Interviewer: The target is a HEAT repeat domain-containing protein from Zetaproteobacteria, possibly just one domain of it: MKRLPGALMTDDDSQSSHAGFLLTVLADKDEDACLRENAAVYLGHMDDPMILAALICLASDADQYDRLLERCGNAIAETWDRNRDFDIRPVIDQVTEPAREAIRGWLNSK

The starting binder is a nanobody, numbered sequentially along its chain rather than by an antibody scheme: QVQLQESGGGLVQAGGSLTLSCAVSGLIDSIKIMGWFRQAPGKEREFVAAIIRSLGIPYYTDSVKGRFTISRDNAKNTVFLQMNSLKPEDTAVYYCAALSKNDIIGFVRTGDADYWGQGTQVTVSS

The two are predicted to dock like this:
């Protein structure tokens, strides 16, 4: 694992840096598909407004492939279930079908 | 074609408040993300706030969290930036920006936007 340089290696900063790295991986269309999909999964376990916004935007992008869209849908549903601080219904209406199916699958398993 | 027109800038004392407005005209149905950037003299333009237009979900740069609120009124095709507890370091030209694709990360990190307003000056005095 590559060490981060400088004085940014605190516990509070390490979660923020990790989210930033994962968002970079998620956004990079040239990045390895497994890495992008894993990034979506890890991001679904974090509570950050940028993460939620990025997942929703990506889940709404029809140019992305199905497995990534499914991972984003799962991540959105997990985030909603933890926080219950936004209305998921219009999100379900907006996102692509693979993401929508993933969200609905999550909600039905509860 | 989309056009963006900012308004609401001005001079205000530290601790004061201003509300910026950005009126959108033209082919507005294609717009997915809107937001605000700012540029202080001698500095690079920096991200301030973004909103997913259809859902009203906002995102803010750290230095404005808790002080600024981005909102939208889709019926009037307008986005607002309510700025409270203003500080001298908030002094800048504020630009409205819009993006017609779902790429919030590109919008926030690189200013990847399709349309820009001409800017409105905000000056916060001590």

How does it sit?

Designer: All structures and binding effects here come from computation, not measurement. The nanobody covers a mostly helical surface. In CDR1, I33 touches target C57. In CDR2, I52 meets target A53, I56 and C57; S54 hydrogen-bonds to Q94; L55 rests against P90, V91 and Q94; and Y59 lies on P49 and M50.

In CDR3, N102, I104, I105 and V108 together cover target L23, A27, M50, A53, A54 and C57, while R109 hydrogen-bonds to T24 and the backbone of G20. This design is our reference until another improves on it.

Interviewer: How would you characterise the effect of S54L on binding?

Designer: Unfavourable: predicted binding suffers. Leucine still touches target Q94 but cannot make serine's hydrogen bond, and nonpolar contact with that polar side chain seems a poor exchange here.

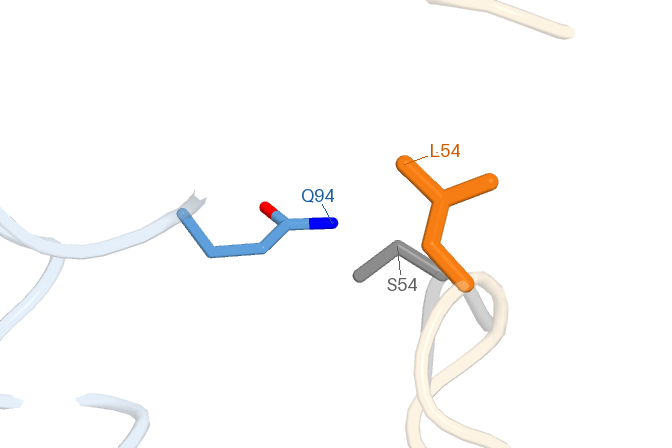
S54L beside target Q94, with the old side chain in gray, the new one in orange and target residues in blue. These views use one predicted model apiece and draw its polar contacts as dashes; some don't hold up in repeat predictions, and the text doesn't count them.

Interviewer: If we swap in N102G, does the binder hold on any differently?

Designer: Yes, it is predicted to lose much of its hold, and no reliable binding position emerges. Glycine removes the side chain that touched target C57 and may also loosen CDR3.

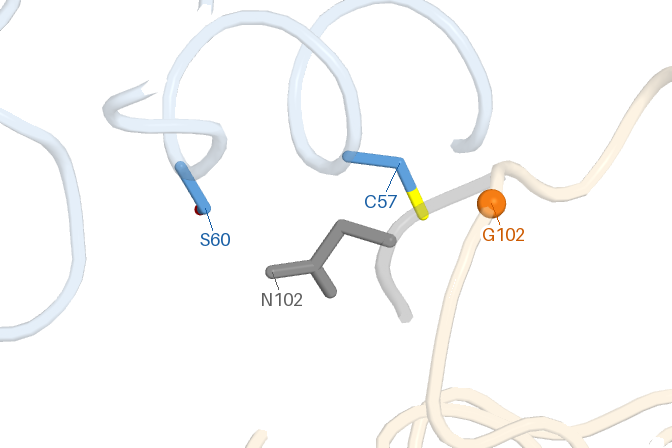
N102G laid onto the earlier design's pose, with target C57 and S60.

Interviewer: Gain, loss or no change from N102D?

Designer: A large predicted loss, again without a dependable pose. Aspartate is nearly asparagine's shape, so the trouble may be its negative charge, or the missing amide hydrogen-bond donor, beside target C57.

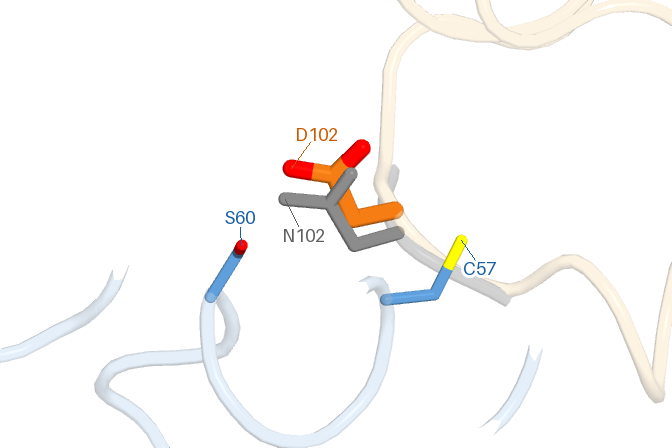
N102D with target C57 and S60.

Interviewer: What is the expected binding outcome of L55V?

Designer: Probably improved binding. Valine keeps leucine's contacts with target P90, V91 and Q94, and the binder's I57 now reaches target I56 and F86. The shorter side chain may let CDR2 settle closer to that hydrophobic patch. This becomes the reference.

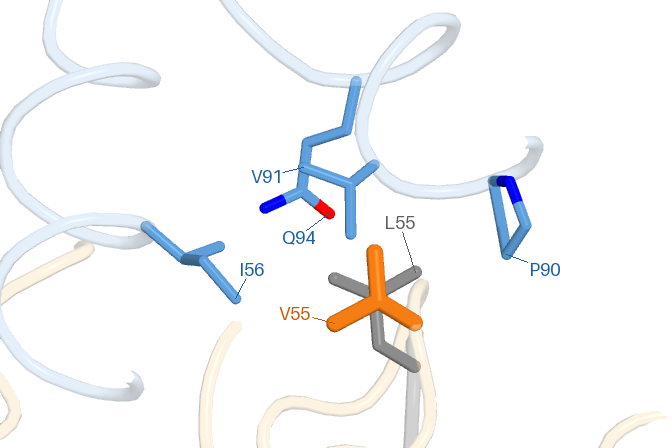
L55V with target I56, P90, V91 and Q94.

Interviewer: Is the S54H variant a weaker or stronger partner for the target?

Designer: Apparently neither, by prediction. Histidine gives up the hydrogen bond to target Q94 and only grazes that residue and P90, so the bond looks dispensable in this design. We keep serine.

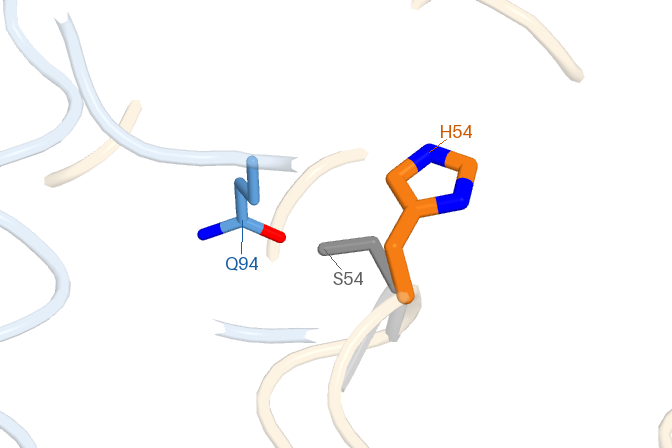
S54H with target Q94.

Interviewer: With V55 in place, would N102D make a stronger or weaker candidate?

Designer: Weaker, the prediction suggests. This time aspartate holds a pose and touches target C57, as asparagine does. The contacts don't explain the drop, though charge remains a plausible cause.

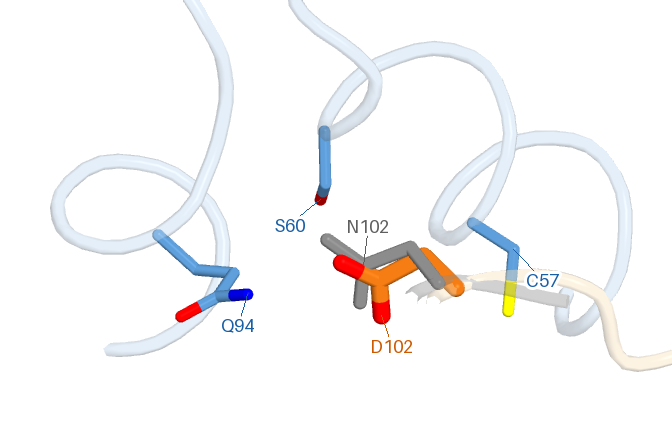
N102D with target C57, S60 and Q94.

Interviewer: How would you characterise Y59K?

Designer: Very unfavourable: predicted binding suffers badly, and the pose becomes uncertain. Tyrosine's ring lay against target P49 and M50, and a flexible, charged lysine may be ill suited to that nonpolar spot.

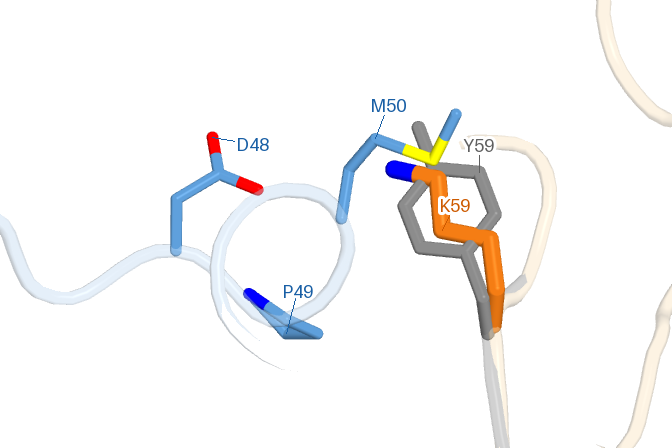
Y59K laid onto the earlier design's pose, with target D48, P49 and M50.

Interviewer: Does swapping in R109K alter the binder's hold?

Designer: Yes, its modelled hold weakens. Arginine hydrogen-bonds to target T24 and the G20 backbone, whereas lysine finds no lasting contact. The charge is the same, so arginine's reach and broad hydrogen-bonding group probably matter.

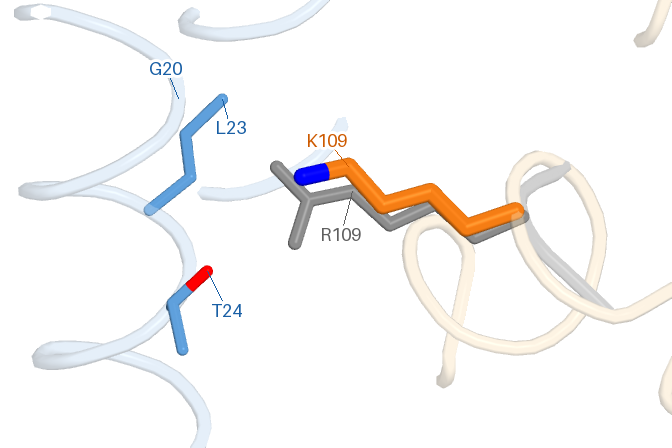
R109K with target G20, L23 and T24.

Interviewer: Gain, loss or no change from I105V?

Designer: A predicted gain. Isoleucine touched target L23, M50 and A54, and valine keeps only L23. Binder S54 also loses its hydrogen bond to Q94, and V55 its contact with P90. Those losses don't explain an improvement, though a smaller residue might ease crowding. The reference is now L55V+I105V.

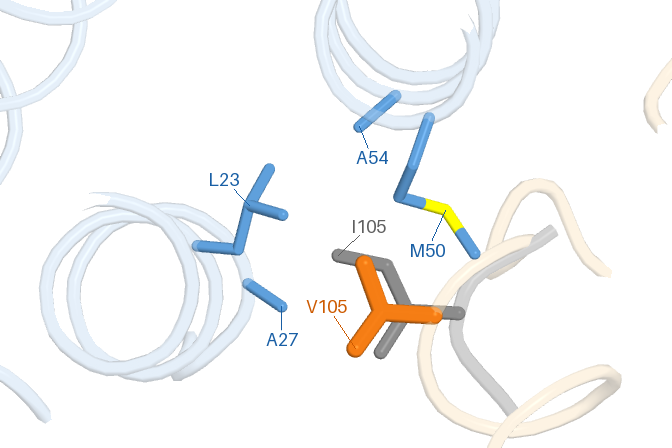
I105V with target L23, A27, M50 and A54.

Interviewer: What outcome is expected from I104F?

Designer: Probably much improved binding. Phenylalanine meets the same target residues as isoleucine: M50, A53, A54 and C57. Alanines leave room on a helix face, and a broad ring may cover this one more fully. Binder N102 also gains contact with target S60, and V105 with A27. We carry F104 into the reference.

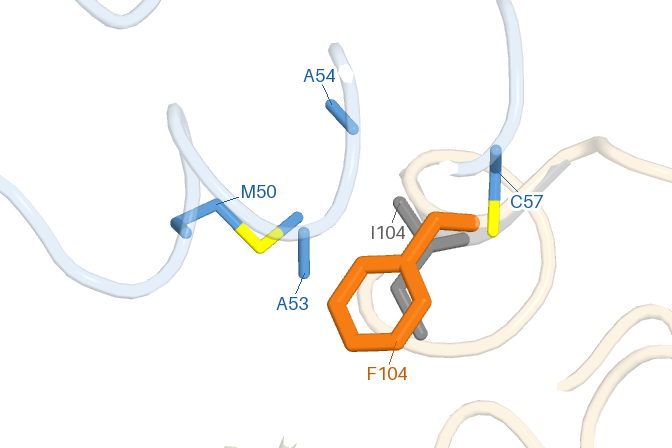
I104F with target M50, A53, A54 and C57.

Interviewer: Is the Y59A variant a weaker or stronger partner?

Designer: Apparently neither; predicted binding is about level. Alanine keeps target M50 but loses P49, while binder S54 leaves Q94 and V105 leaves M50. The binder's framework residue F47 now touches M50, perhaps compensating for the missing ring. Tyrosine stays.

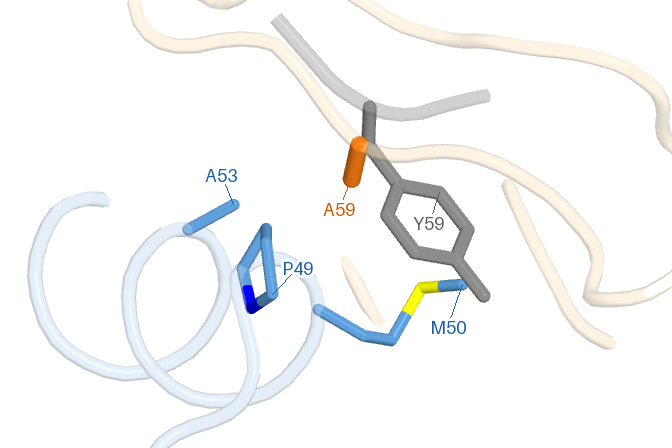
Y59A with target P49, M50 and A53.

Interviewer: Would S54I make a stronger or weaker candidate?

Designer: Neither; it seems equivalent in the prediction. Serine now touches target Q94 without a hydrogen bond, and isoleucine merely brushes it, so there may be little to lose. The reference stands.

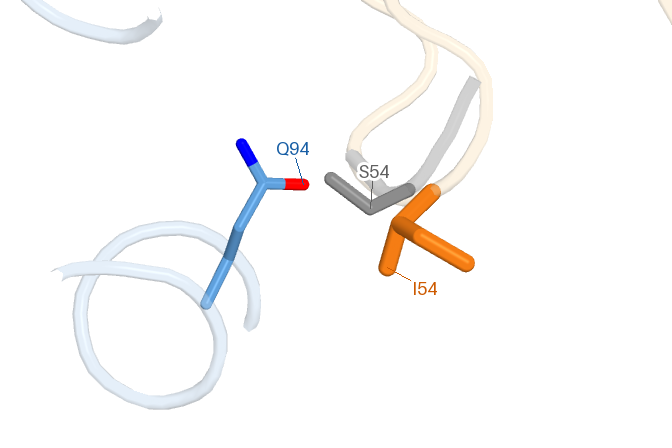
S54I with target Q94.

Interviewer: How would you characterise N102I?

Designer: Strongly unfavourable for predicted binding. Asparagine meets target C57, S60 and D61, and isoleucine loses S60. Further along CDR3, V105 loses target A27 and R109 its bond to the G20 backbone. A branched, nonpolar residue at this polar edge may unsettle the loop.

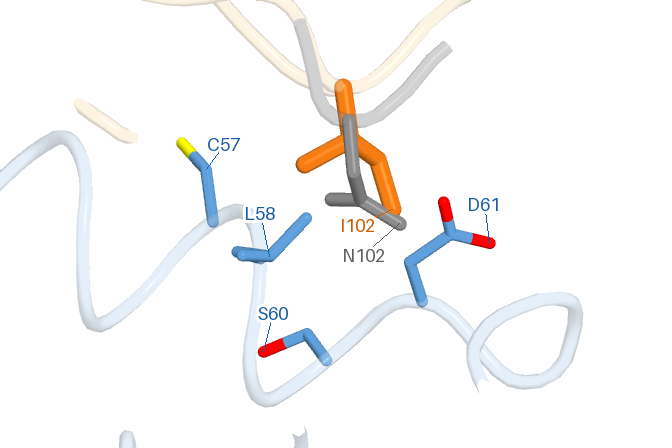
N102I with target C57, L58, S60 and D61.

Interviewer: If we swap in Y59F, does it hold on differently?

Designer: Yes, its predicted hold is far weaker. Phenylalanine lacks only the hydroxyl and still lies against target P49 and M50. The contacts don't account for this, and since alanine is tolerated, we cannot call the hydroxyl essential.

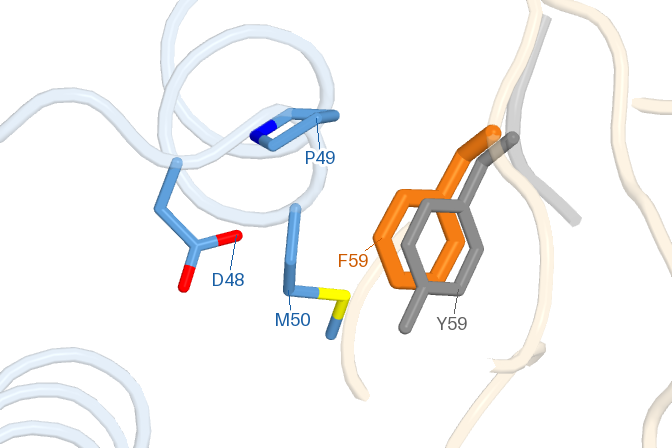
Y59F with target D48, P49 and M50.

Interviewer: Gain, loss or no change from F104W?

Designer: Essentially no predicted change. Tryptophan covers target M50, A53, A54 and C57 just as phenylalanine does. The patch seems to accept a larger aromatic without rewarding it, so we keep F104.

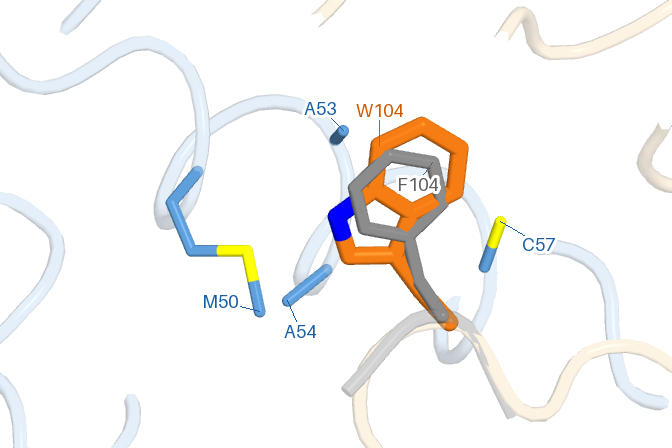
F104W with target M50, A53, A54 and C57.

Interviewer: What is the expected outcome of I33E?

Designer: Probably much diminished binding. Glutamate loses isoleucine's contact with target C57 and only skims A53, and the pose shifts. Binder I52 trades target I56 and C57 for L52, S54 moves from Q94 to P90, and V55 picks up F86. A charge beside the hydrophobic centre likely pushes the binder out of place.

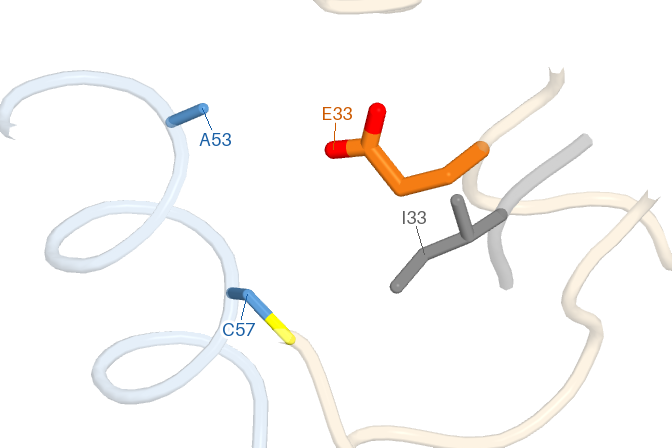
I33E with target A53 and C57.

Interviewer: Which design comes out best overall?

Designer: L55V+I104F+I105V, with a confidently modelled interface and far better predicted binding than the start. Its sequence is: QVQLQESGGGLVQAGGSLTLSCAVSGLIDSIKIMGWFRQAPGKEREFVAAIIRSVGIPYYTDSVKGRFTISRDNAKNTVFLQMNSLKPEDTAVYYCAALSKNDFVGFVRTGDADYWGQGTQVTVSS

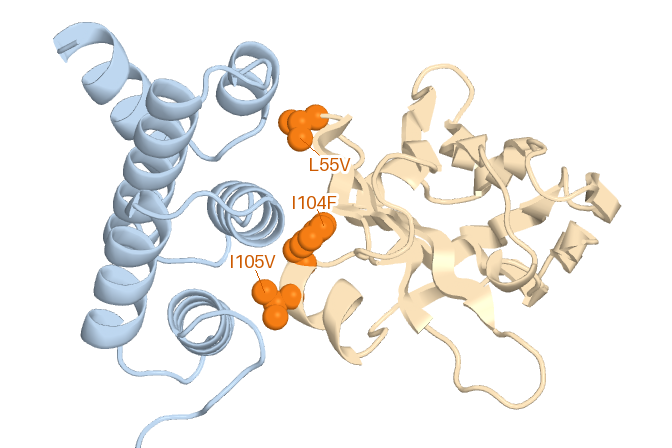
The whole final complex, with the target in pale blue, the binder in pale orange and side chains that differ from the start as orange spheres.

Interviewer: So what does this target want from a binder?

Designer: The predictions favour hydrophobic cover over target M50, A53, A54 and C57, with an aromatic at binder position 104 and I33 and I52 alongside. They prefer valine to the larger starting residues at binder 55, against target P90, V91 and Q94, and at 105, against L23, A27 and M50.

At the edges, they favour the binder's neutral, polar N102 beside target C57, S60 and D61, and R109 for hydrogen bonds to G20 and T24. Binder position 54 is fairly tolerant, although leucine costs the starting design, and 59 accepts tyrosine or alanine. Avoid glutamate at 33, lysine or phenylalanine at 59, glycine, aspartate or isoleucine at 102, and lysine at 109.